A minibinder on an RNase H type-1 domain, mutant by mutant

The target is an RNase H type-1 domain, the fold known for cutting the RNA strand of RNA-DNA hybrids. The sequence used here may be one domain of a longer protein.

Target sequence: MHRVPGHGDVQGHADAPSGGGDRALRKLRPDPGGRLKKNLHLYTDGAARGNPGPAGLGVVIEDDQKVRLRGLHRYLGTATNNEAEYHALIEGLKAVAPWKPDRLEIFLDSNLVVEQVKGKYKVKKPELQKLHEQAMELLKQFGDWSIAHVERDRNKGADAMANRAIDEHVEHVKKPKASG

The binder is a 71-residue minibinder built mainly from two helices joined by a loop.

Starting design: QLTKAEKREKIRSLRRNIRALKILIAKLAKMLRENKSLTPEQRAEVRIFLREARRSLKQTRNELAEQIGNQ

This is the structural model for those sequences.
Amino acid sequence: MHRVPGHGDVQGHADAPSGGGDRALRKLRPDPGGRLKKNLHLYTDGAARGNPGPAGLGVVIEDDQKVRLRGLHRYLGTATNNEAEYHALIEGLKAVAPWKPDRLEIFLDSNLVVEQVKGKYKVKKPELQKLHEQAMELLKQFGDWSIAHVERDRNKGADAMANRAIDEHVEHVKKPKASG
Amino acid sequence: QLTKAEKREKIRSLRRNIRALKILIAKLAKMLRENKSLTPEQRAEVRIFLREARRSLKQTRNELAEQIGNQ
């Protein structure tokens, strides 16, 4: 029997007036034992303006009630799209580790990275091999994890943060600091 | 860096996150006070999660303060 349905991704007003929300919430409740189960969701995105080009990463961490536990972004300098995606995954794994999740579900909009982490695609480029090795080492600290590709429209938070990292850097460069 | 409209939306989002984190923190604290069924190991797990939630709240409040001050 499924305890938690995976279809609670509703946009718009949190307080829609329909009574159907009450029935759906009962189906989404955690285990009745009252214990804290730390099922965390990690969303990551890497963006590059050019391939390679100015690049950034975005990370969103949520609990299983969709509470945003953390968001972060970082400018990466010049990187390829695939490098930015790996850097985002690595930073995301570092950021979620202190929370000690019982289960970690990882989502990103890069089928290549997802399939390489699953071991289904070979990692040929040396720069990606190094990043893949770092990601796999970090993953060892999580006892129960999964990784899946999601479309960009289901990864909007991380995507927005990755682009913000680039945009903030571009604005900073146009107005250099007086002391640096 | 952000447009005026984008900054307002980021501030709203940060405020929503702060409110949600406060609710989560209150629930975790209540669990530690009132749930007599937790084992010592389970209680330690709740304390770790509560510590991280409090750190996140502090960080989110600092980010909100930076956004409000960067006009």

The site on the target is mixed. Its greasy part includes L28, L36, L40, V67, L69, P98 and W99. Around these sit the basic residues R35, K38, R68 and R164, with the acids D63 and E171 also at the site. G33 and G34 lie in the same loop as R35 and L36.

In the starting design, helix 1 of the binder places N17 on target R68, A20 and L21 on V67, and L28 and M31 on L36. Helix 2 places Q42 on R35, V46 on L36, and F49 across L36, K38, L40 and W99. E52 rests on P98 and W99, while S56 touches W99 and hydrogen-bonds to the backbone of L69. Two places look less comfortable: binder K10 is near target R164, and binder E45 is near target D102, each a pairing of like charges.

Both the structures and the binding effects described here are computed, not measured, and may turn out to be wrong. Each mutant is compared with the reference, meaning the best design so far, which at first is the starting design.

1. The first mutant combines K10Q + L28M, both in helix 1. Predicted binding is reduced, and the reference stays as it is. In the reference, K10 sits near target R164 with the same charge, and L28 packs against target L36. Q10 now hydrogen-bonds to R164 and rests against it, but M28 makes only faint contact with target L28 and L36. The whole pose moves, and F49 loses its contacts with L36 and L40. The lost greasy packing probably outweighs the new polar contact, though the pair cannot be separated.

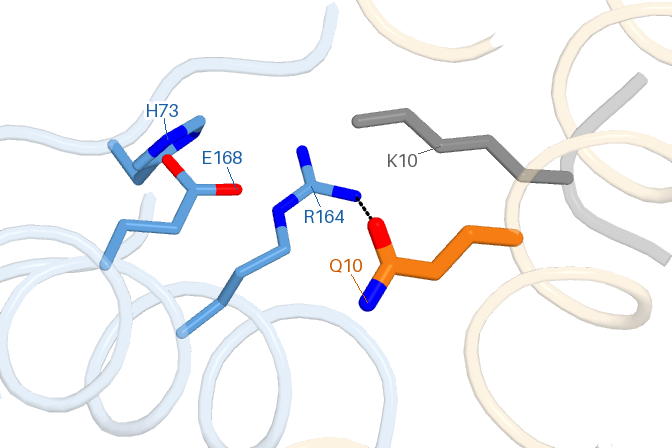
K10Q in close-up, with the old side chain in gray, the new one in orange, and target residues H73, R164 and E168 in blue. Each close-up shows one of several predicted models, with close polar atoms joined by dashes; the text counts only contacts that most of the models share.

2. The next mutant carries N17Q in helix 1 + E52K in helix 2. Predicted binding is strongly reduced, so the reference is kept. N17 had packed on target R68, and E52 on P98 and W99. The model gives no trustworthy placement for the mutant, so its new contacts cannot be read. One plausible factor is charge, since K52 reverses the sign at its position, but either replacement could be responsible.

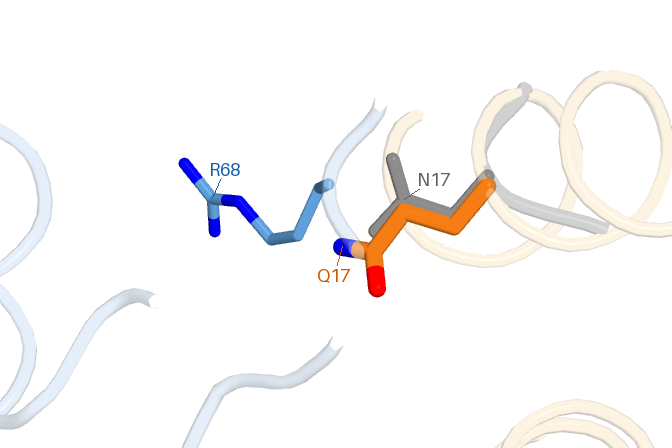
N17Q laid onto the earlier design's pose, beside target R68.

3. Here a single replacement, A20G, falls in the middle of helix 1. The result is strongly reduced predicted binding, and the reference does not change. A20 packs its small methyl group on target V67. Glycine has no side chain to offer there, which may be why the model no longer finds a dependable pose. Small as it is, the change stands alone, so the predicted loss belongs to it.

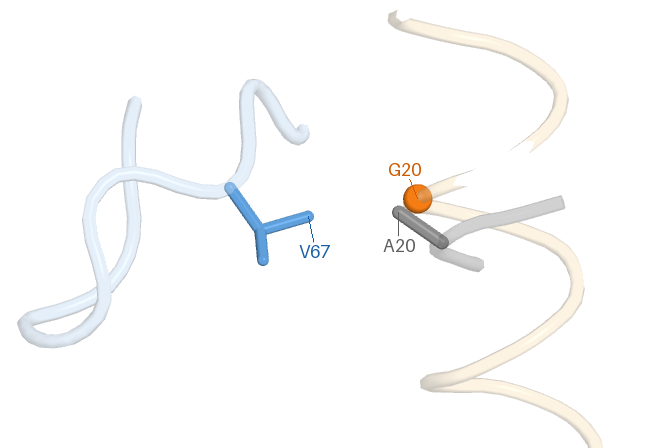
A20G in close-up, with target V67.

4. This mutant pairs N17W + L24H, both in helix 1. Predicted binding is again strongly reduced; the reference remains. N17 had packed on target R68, while L24 made only slight contact with D63 and L69. No reliable pose emerges for the mutant. Tryptophan is much bulkier than asparagine and may not fit where N17 sat, but L24H changes at the same time and its share is unknown.

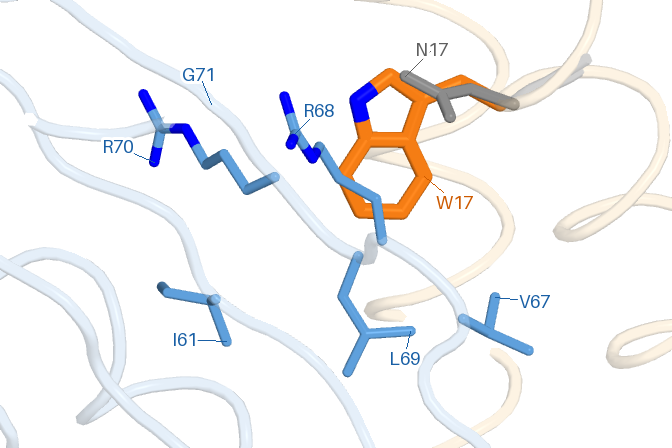
N17W laid onto the earlier design's pose, with target residues I61, V67, R68, L69, R70 and G71.

5. K10I is tested alone, near the start of helix 1. It leaves predicted binding strongly reduced, and the reference holds. Isoleucine removes the like-charge pairing with target R164, which might have been expected to help. The prediction says otherwise, and the pose becomes too uncertain to interpret. A greasy side chain may be poorly suited to this charged surrounding, but the known contacts do not really explain the size of the drop.

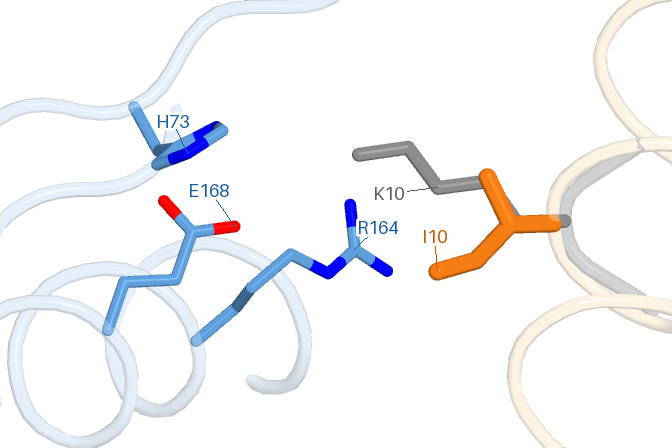
K10I laid onto the earlier design's pose, with target residues H73, R164 and E168.

6. E52D is a single replacement in helix 2 that keeps the negative charge and shortens the side chain by one carbon. Predicted binding is strongly reduced, and the reference stays put. E52 had packed on target P98 and W99. D52 has no pose that can be trusted, so its contacts are unknown. The shorter side chain probably covers this greasy pair less well.

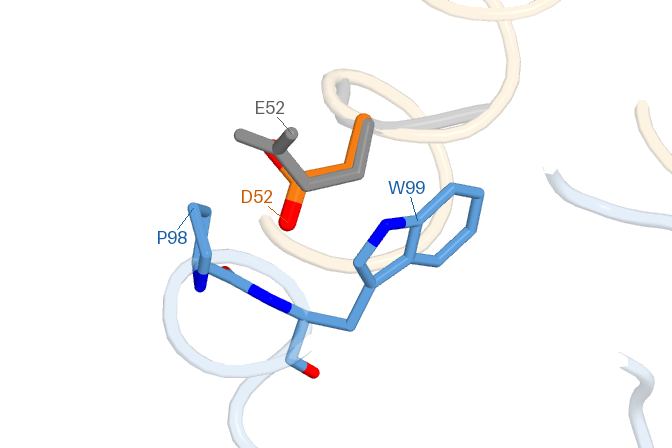
E52D laid onto the earlier design's pose, with target residues P98 and W99.

7. The same position now receives E52M. Predicted binding is improved, and this mutant becomes the new reference. M52 still packs on target P98 and W99, as E52 did, but with a long, uncharged side chain that is likely a better match for a greasy surface. Nearby, S56 gains packing on L69, and E45 is no longer close to D102, which removes a like-charge pairing.

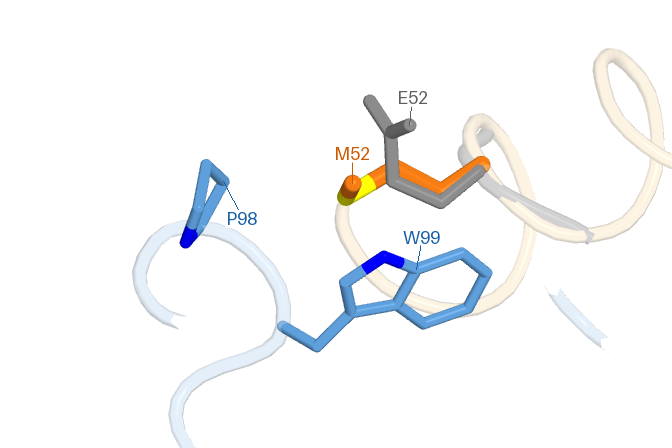
E52M with the old binder laid onto the new pose, beside target residues P98 and W99.

8. F49M replaces the large aromatic residue in the middle of helix 2. Predicted binding is strongly reduced, so the E52M mutant remains the reference. F49 touches four target residues at once: L36, K38, L40 and W99. Methionine is also greasy, but it lacks the aromatic ring, and that is the likely weakness. The modelled complex is too uncertain to show what M49 would touch.

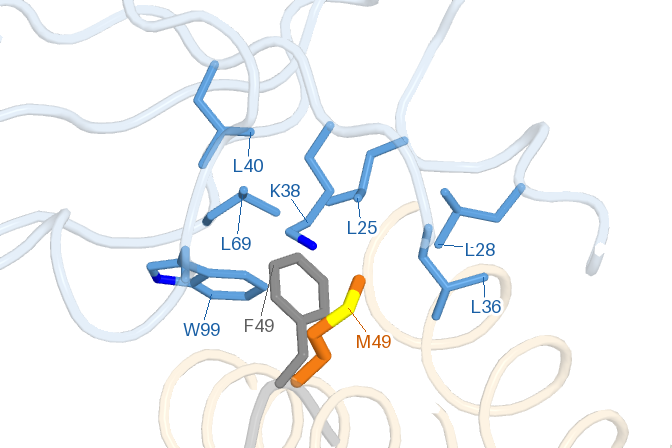
F49M in close-up, with target residues L25, L28, L36, K38, L40, L69 and W99.

9. Two replacements come together here: L24I in helix 1 + S56M in helix 2. Predicted binding is strongly reduced and the reference is unchanged. In the reference, binder L24 packs on target L28, and S56 both packs on L69 and hydrogen-bonds to its backbone. Methionine cannot supply that hydrogen bond from its side chain, a possible reason for the loss. With no dependable pose and two changes at once, the blame cannot yet be assigned.

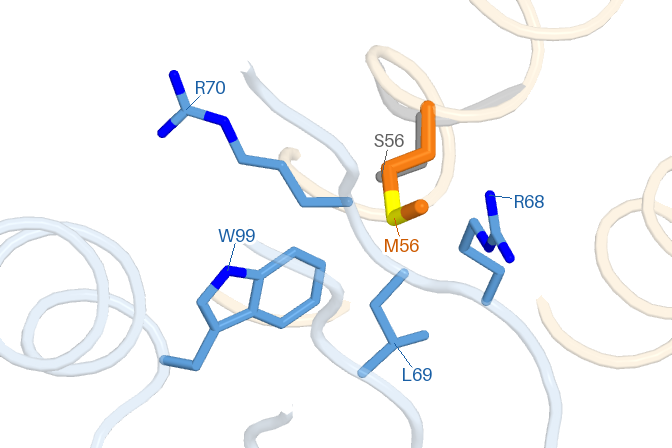
S56M laid onto the earlier design's pose, with target residues R68, L69, R70 and W99.

10. This mutant joins F49L + E63A, both in helix 2. It, too, has strongly reduced predicted binding, and the reference is retained. F49 covers L36, K38, L40 and W99, while E63 forms a salt bridge with target R164. Leucine is smaller than phenylalanine and has no ring, and alanine cannot form the salt bridge. Either loss could matter; the mutant has no reliable pose and does not tell them apart.

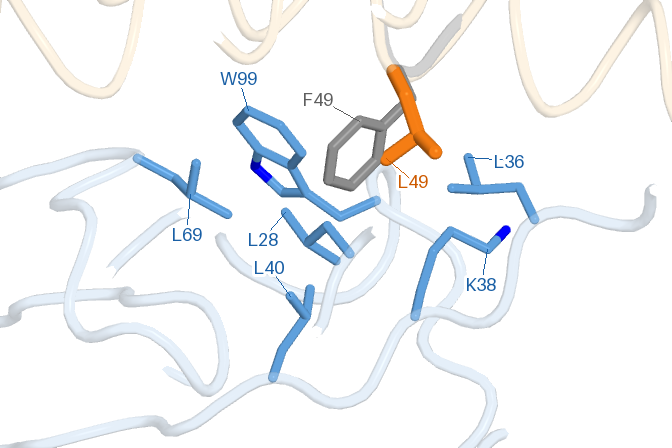
F49L laid onto the earlier design's pose, with target residues L28, L36, K38, L40, L69 and W99.

11. N17T returns to helix 1 as a single replacement. Predicted binding is strongly reduced; the reference stands. N17 packs on target R68 and hydrogen-bonds to its backbone. Threonine is polar as well, but it is shaped differently and lacks asparagine's amide group, so it may not replace that contact. The pose cannot be resolved with confidence, so this remains an inference.

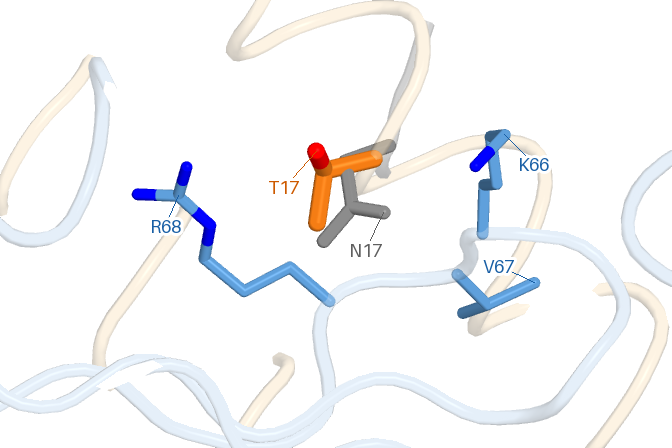
N17T laid onto the earlier design's pose, with target residues K66, V67 and R68.

12. L28W in helix 1 is combined with M52V in helix 2. Predicted binding is strongly reduced, and the reference is not replaced. Binder L28 packs on target L36, and M52 on P98 and W99. Tryptophan is far larger than leucine, while valine is shorter than methionine, so a poor fit in size is plausible at both places. The model offers no firm pose to show which change does the harm.

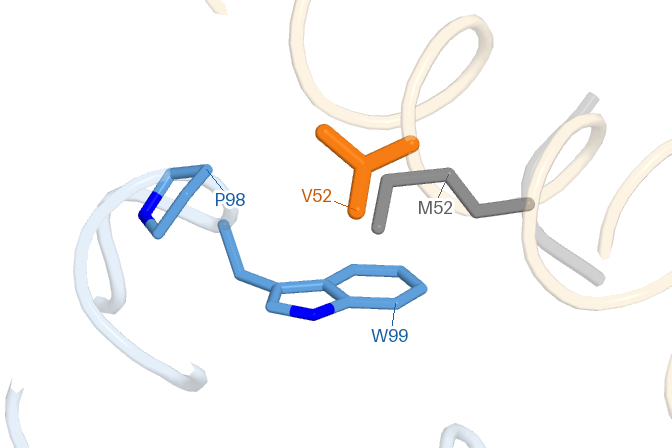
M52V in close-up, with target residues P98 and W99.

13. E45K reverses a charge in helix 2. Predicted binding is reduced, though not as severely as in many of the mutants above, and the reference is kept. E45 forms a salt bridge with target K38. K45 instead forms one with D102, and the pose shifts. L28 and V46 lose their packing on L36, and Q42 loses R35. One new salt bridge probably does not repay the loss of the old one and the packing around it.

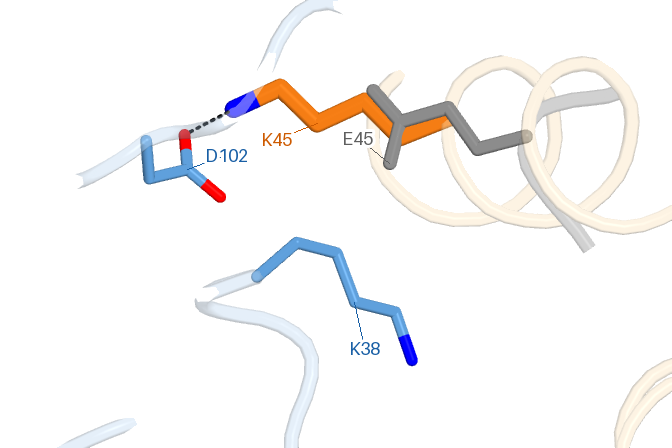
E45K in close-up, with target residues K38 and D102.

14. At the same position, E45G removes the side chain altogether. Predicted binding is reduced, and the reference carries on. The salt bridge with target K38 disappears; what remains is a hydrogen bond to K38 from the binder's own backbone at G45. L28, Q42 and F49 also lose contacts, with L36, R35 and L36 respectively. Losing the negative charge beside a basic residue is the likeliest cause.

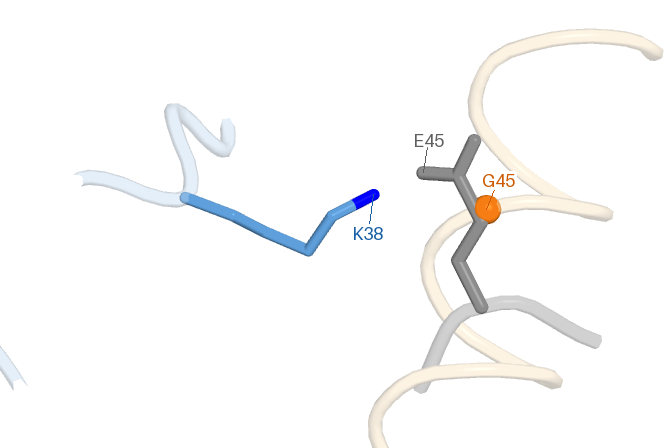
E45G in close-up, with target residue K38.

15. S56M now appears by itself. Predicted binding is strongly reduced, and the reference does not move. This time the pose is readable: M56 packs on target R68, L69 and R70, and F49 gains contact with L69. Yet the hydrogen bond from S56 to the backbone of L69 is gone, as is the salt bridge between E63 and R164. More touching is not enough here, perhaps because the lost polar contacts count for more. This mutant also shows that S56M is harmful in the predictions without L24I.

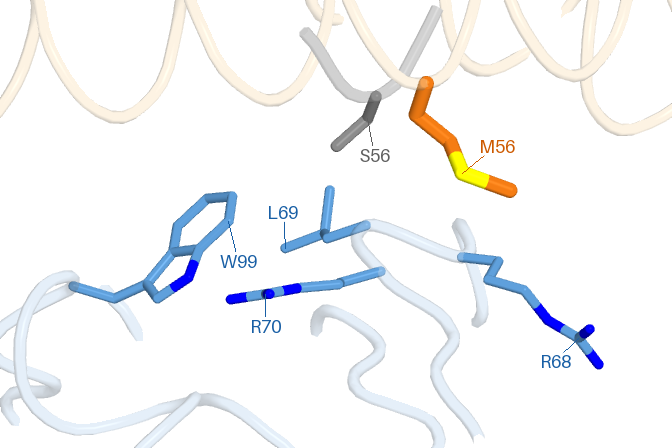
S56M in close-up, with target residues R68, L69, R70 and W99.

16. R16A is a replacement in helix 1, at a position without steady contact with the target. Predicted binding is improved, and the mutant becomes the reference. A16 makes no steady contact either, and the salt bridge between E63 and target R164 is lost along the way. The contacts therefore do not explain the gain.

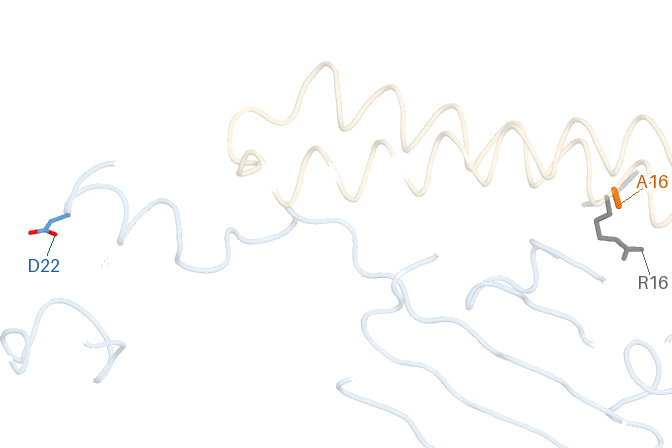
R16A in close-up, with target residue D22.

17. Q42D + I48E places two acids in helix 2. Predicted binding is improved, and this mutant takes over as the reference. Q42 had packed on target R35; D42 keeps that packing and adds a salt bridge, a natural match for a basic residue. I48 had only brushed P98, and E48 has no steady contact. The salt bridge between E63 and R164 returns. The contacts point towards D42, but the two replacements were not tested apart.

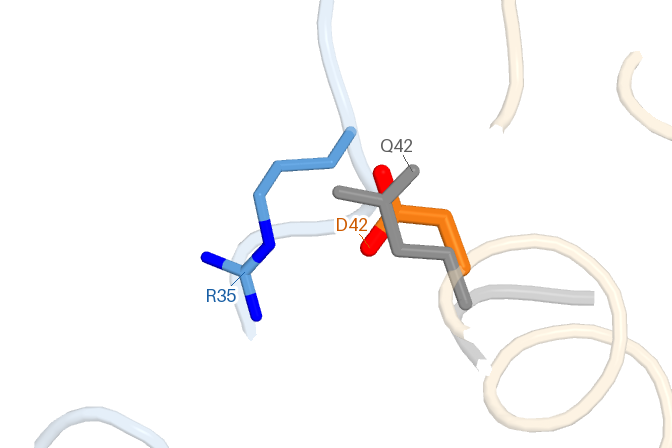
Q42D in close-up, with target residue R35.

18. M31E near the end of helix 1 is joined by S56A in helix 2. Predicted binding is strongly reduced, and the reference is unchanged. E31 packs on target L36, which M31 had only grazed. A56 packs on L69 but cannot make the hydrogen bond that S56 made to its backbone. Elsewhere, E45 loses its salt bridge with R35, and F49 loses L36 and W99. A charged side chain against a greasy leucine is a doubtful match, but the effects of the two changes remain mixed.

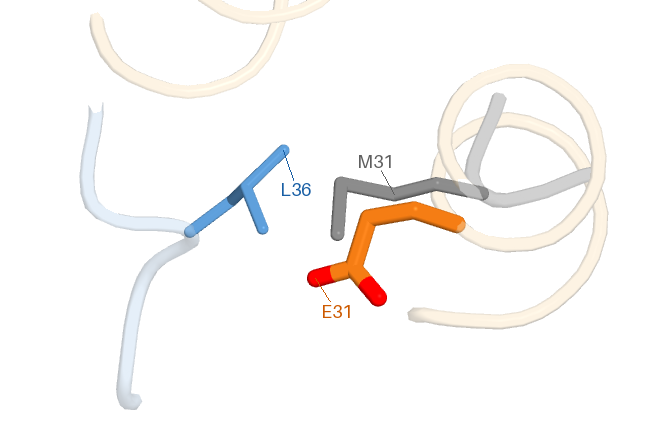
M31E in close-up, with target residue L36.

The best design overall is the Q42D + I48E mutant, which also carries E52M and R16A. Its predicted binding is strongly improved over the starting design, and its modelled interface is confident.

Final design: QLTKAEKREKIRSLRANIRALKILIAKLAKMLRENKSLTPEDRAEVREFLRMARRSLKQTRNELAEQIGNQ

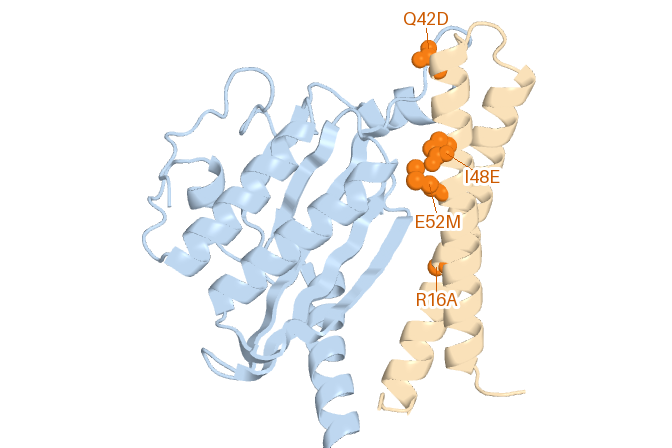
The whole final complex, with the target in pale blue, the binder in pale orange, and the side chains that differ from the starting design as orange spheres.

What does this target want from a binder? The predictions favor a greasy center edged with well-placed polar and acidic groups. At position 49, facing L36, K38 and W99, they favor phenylalanine: methionine fails alone, and leucine fails alongside another change. Position 52, over P98 and W99, favors a long, uncharged side chain such as methionine. Aspartate is poor there, while lysine and valine appear only in losing pairs. A20 should keep its small methyl group against V67, and leucine at position 28 suits L36, although its alternatives were tried only in pairs.

The basic residues favor acidic partners. E45 serves R35 and K38, and both lysine and glycine are worse in its place. D42 pairs with R35, with the caution that it arrived together with I48E. E63 can pair with R164, but one improvement occurs without that contact, so it looks helpful rather than essential.

Two small polar residues deserve protection. N17 and S56 hydrogen-bond to the backbone of R68 and L69, and no replacement tried at either position does well, though some were tested only in pairs. K10 is also best left alone, for reasons the contacts do not make clear. Above all, the predictions advise against trading a specific polar contact for extra greasy bulk, or shortening the side chain that covers P98 and W99.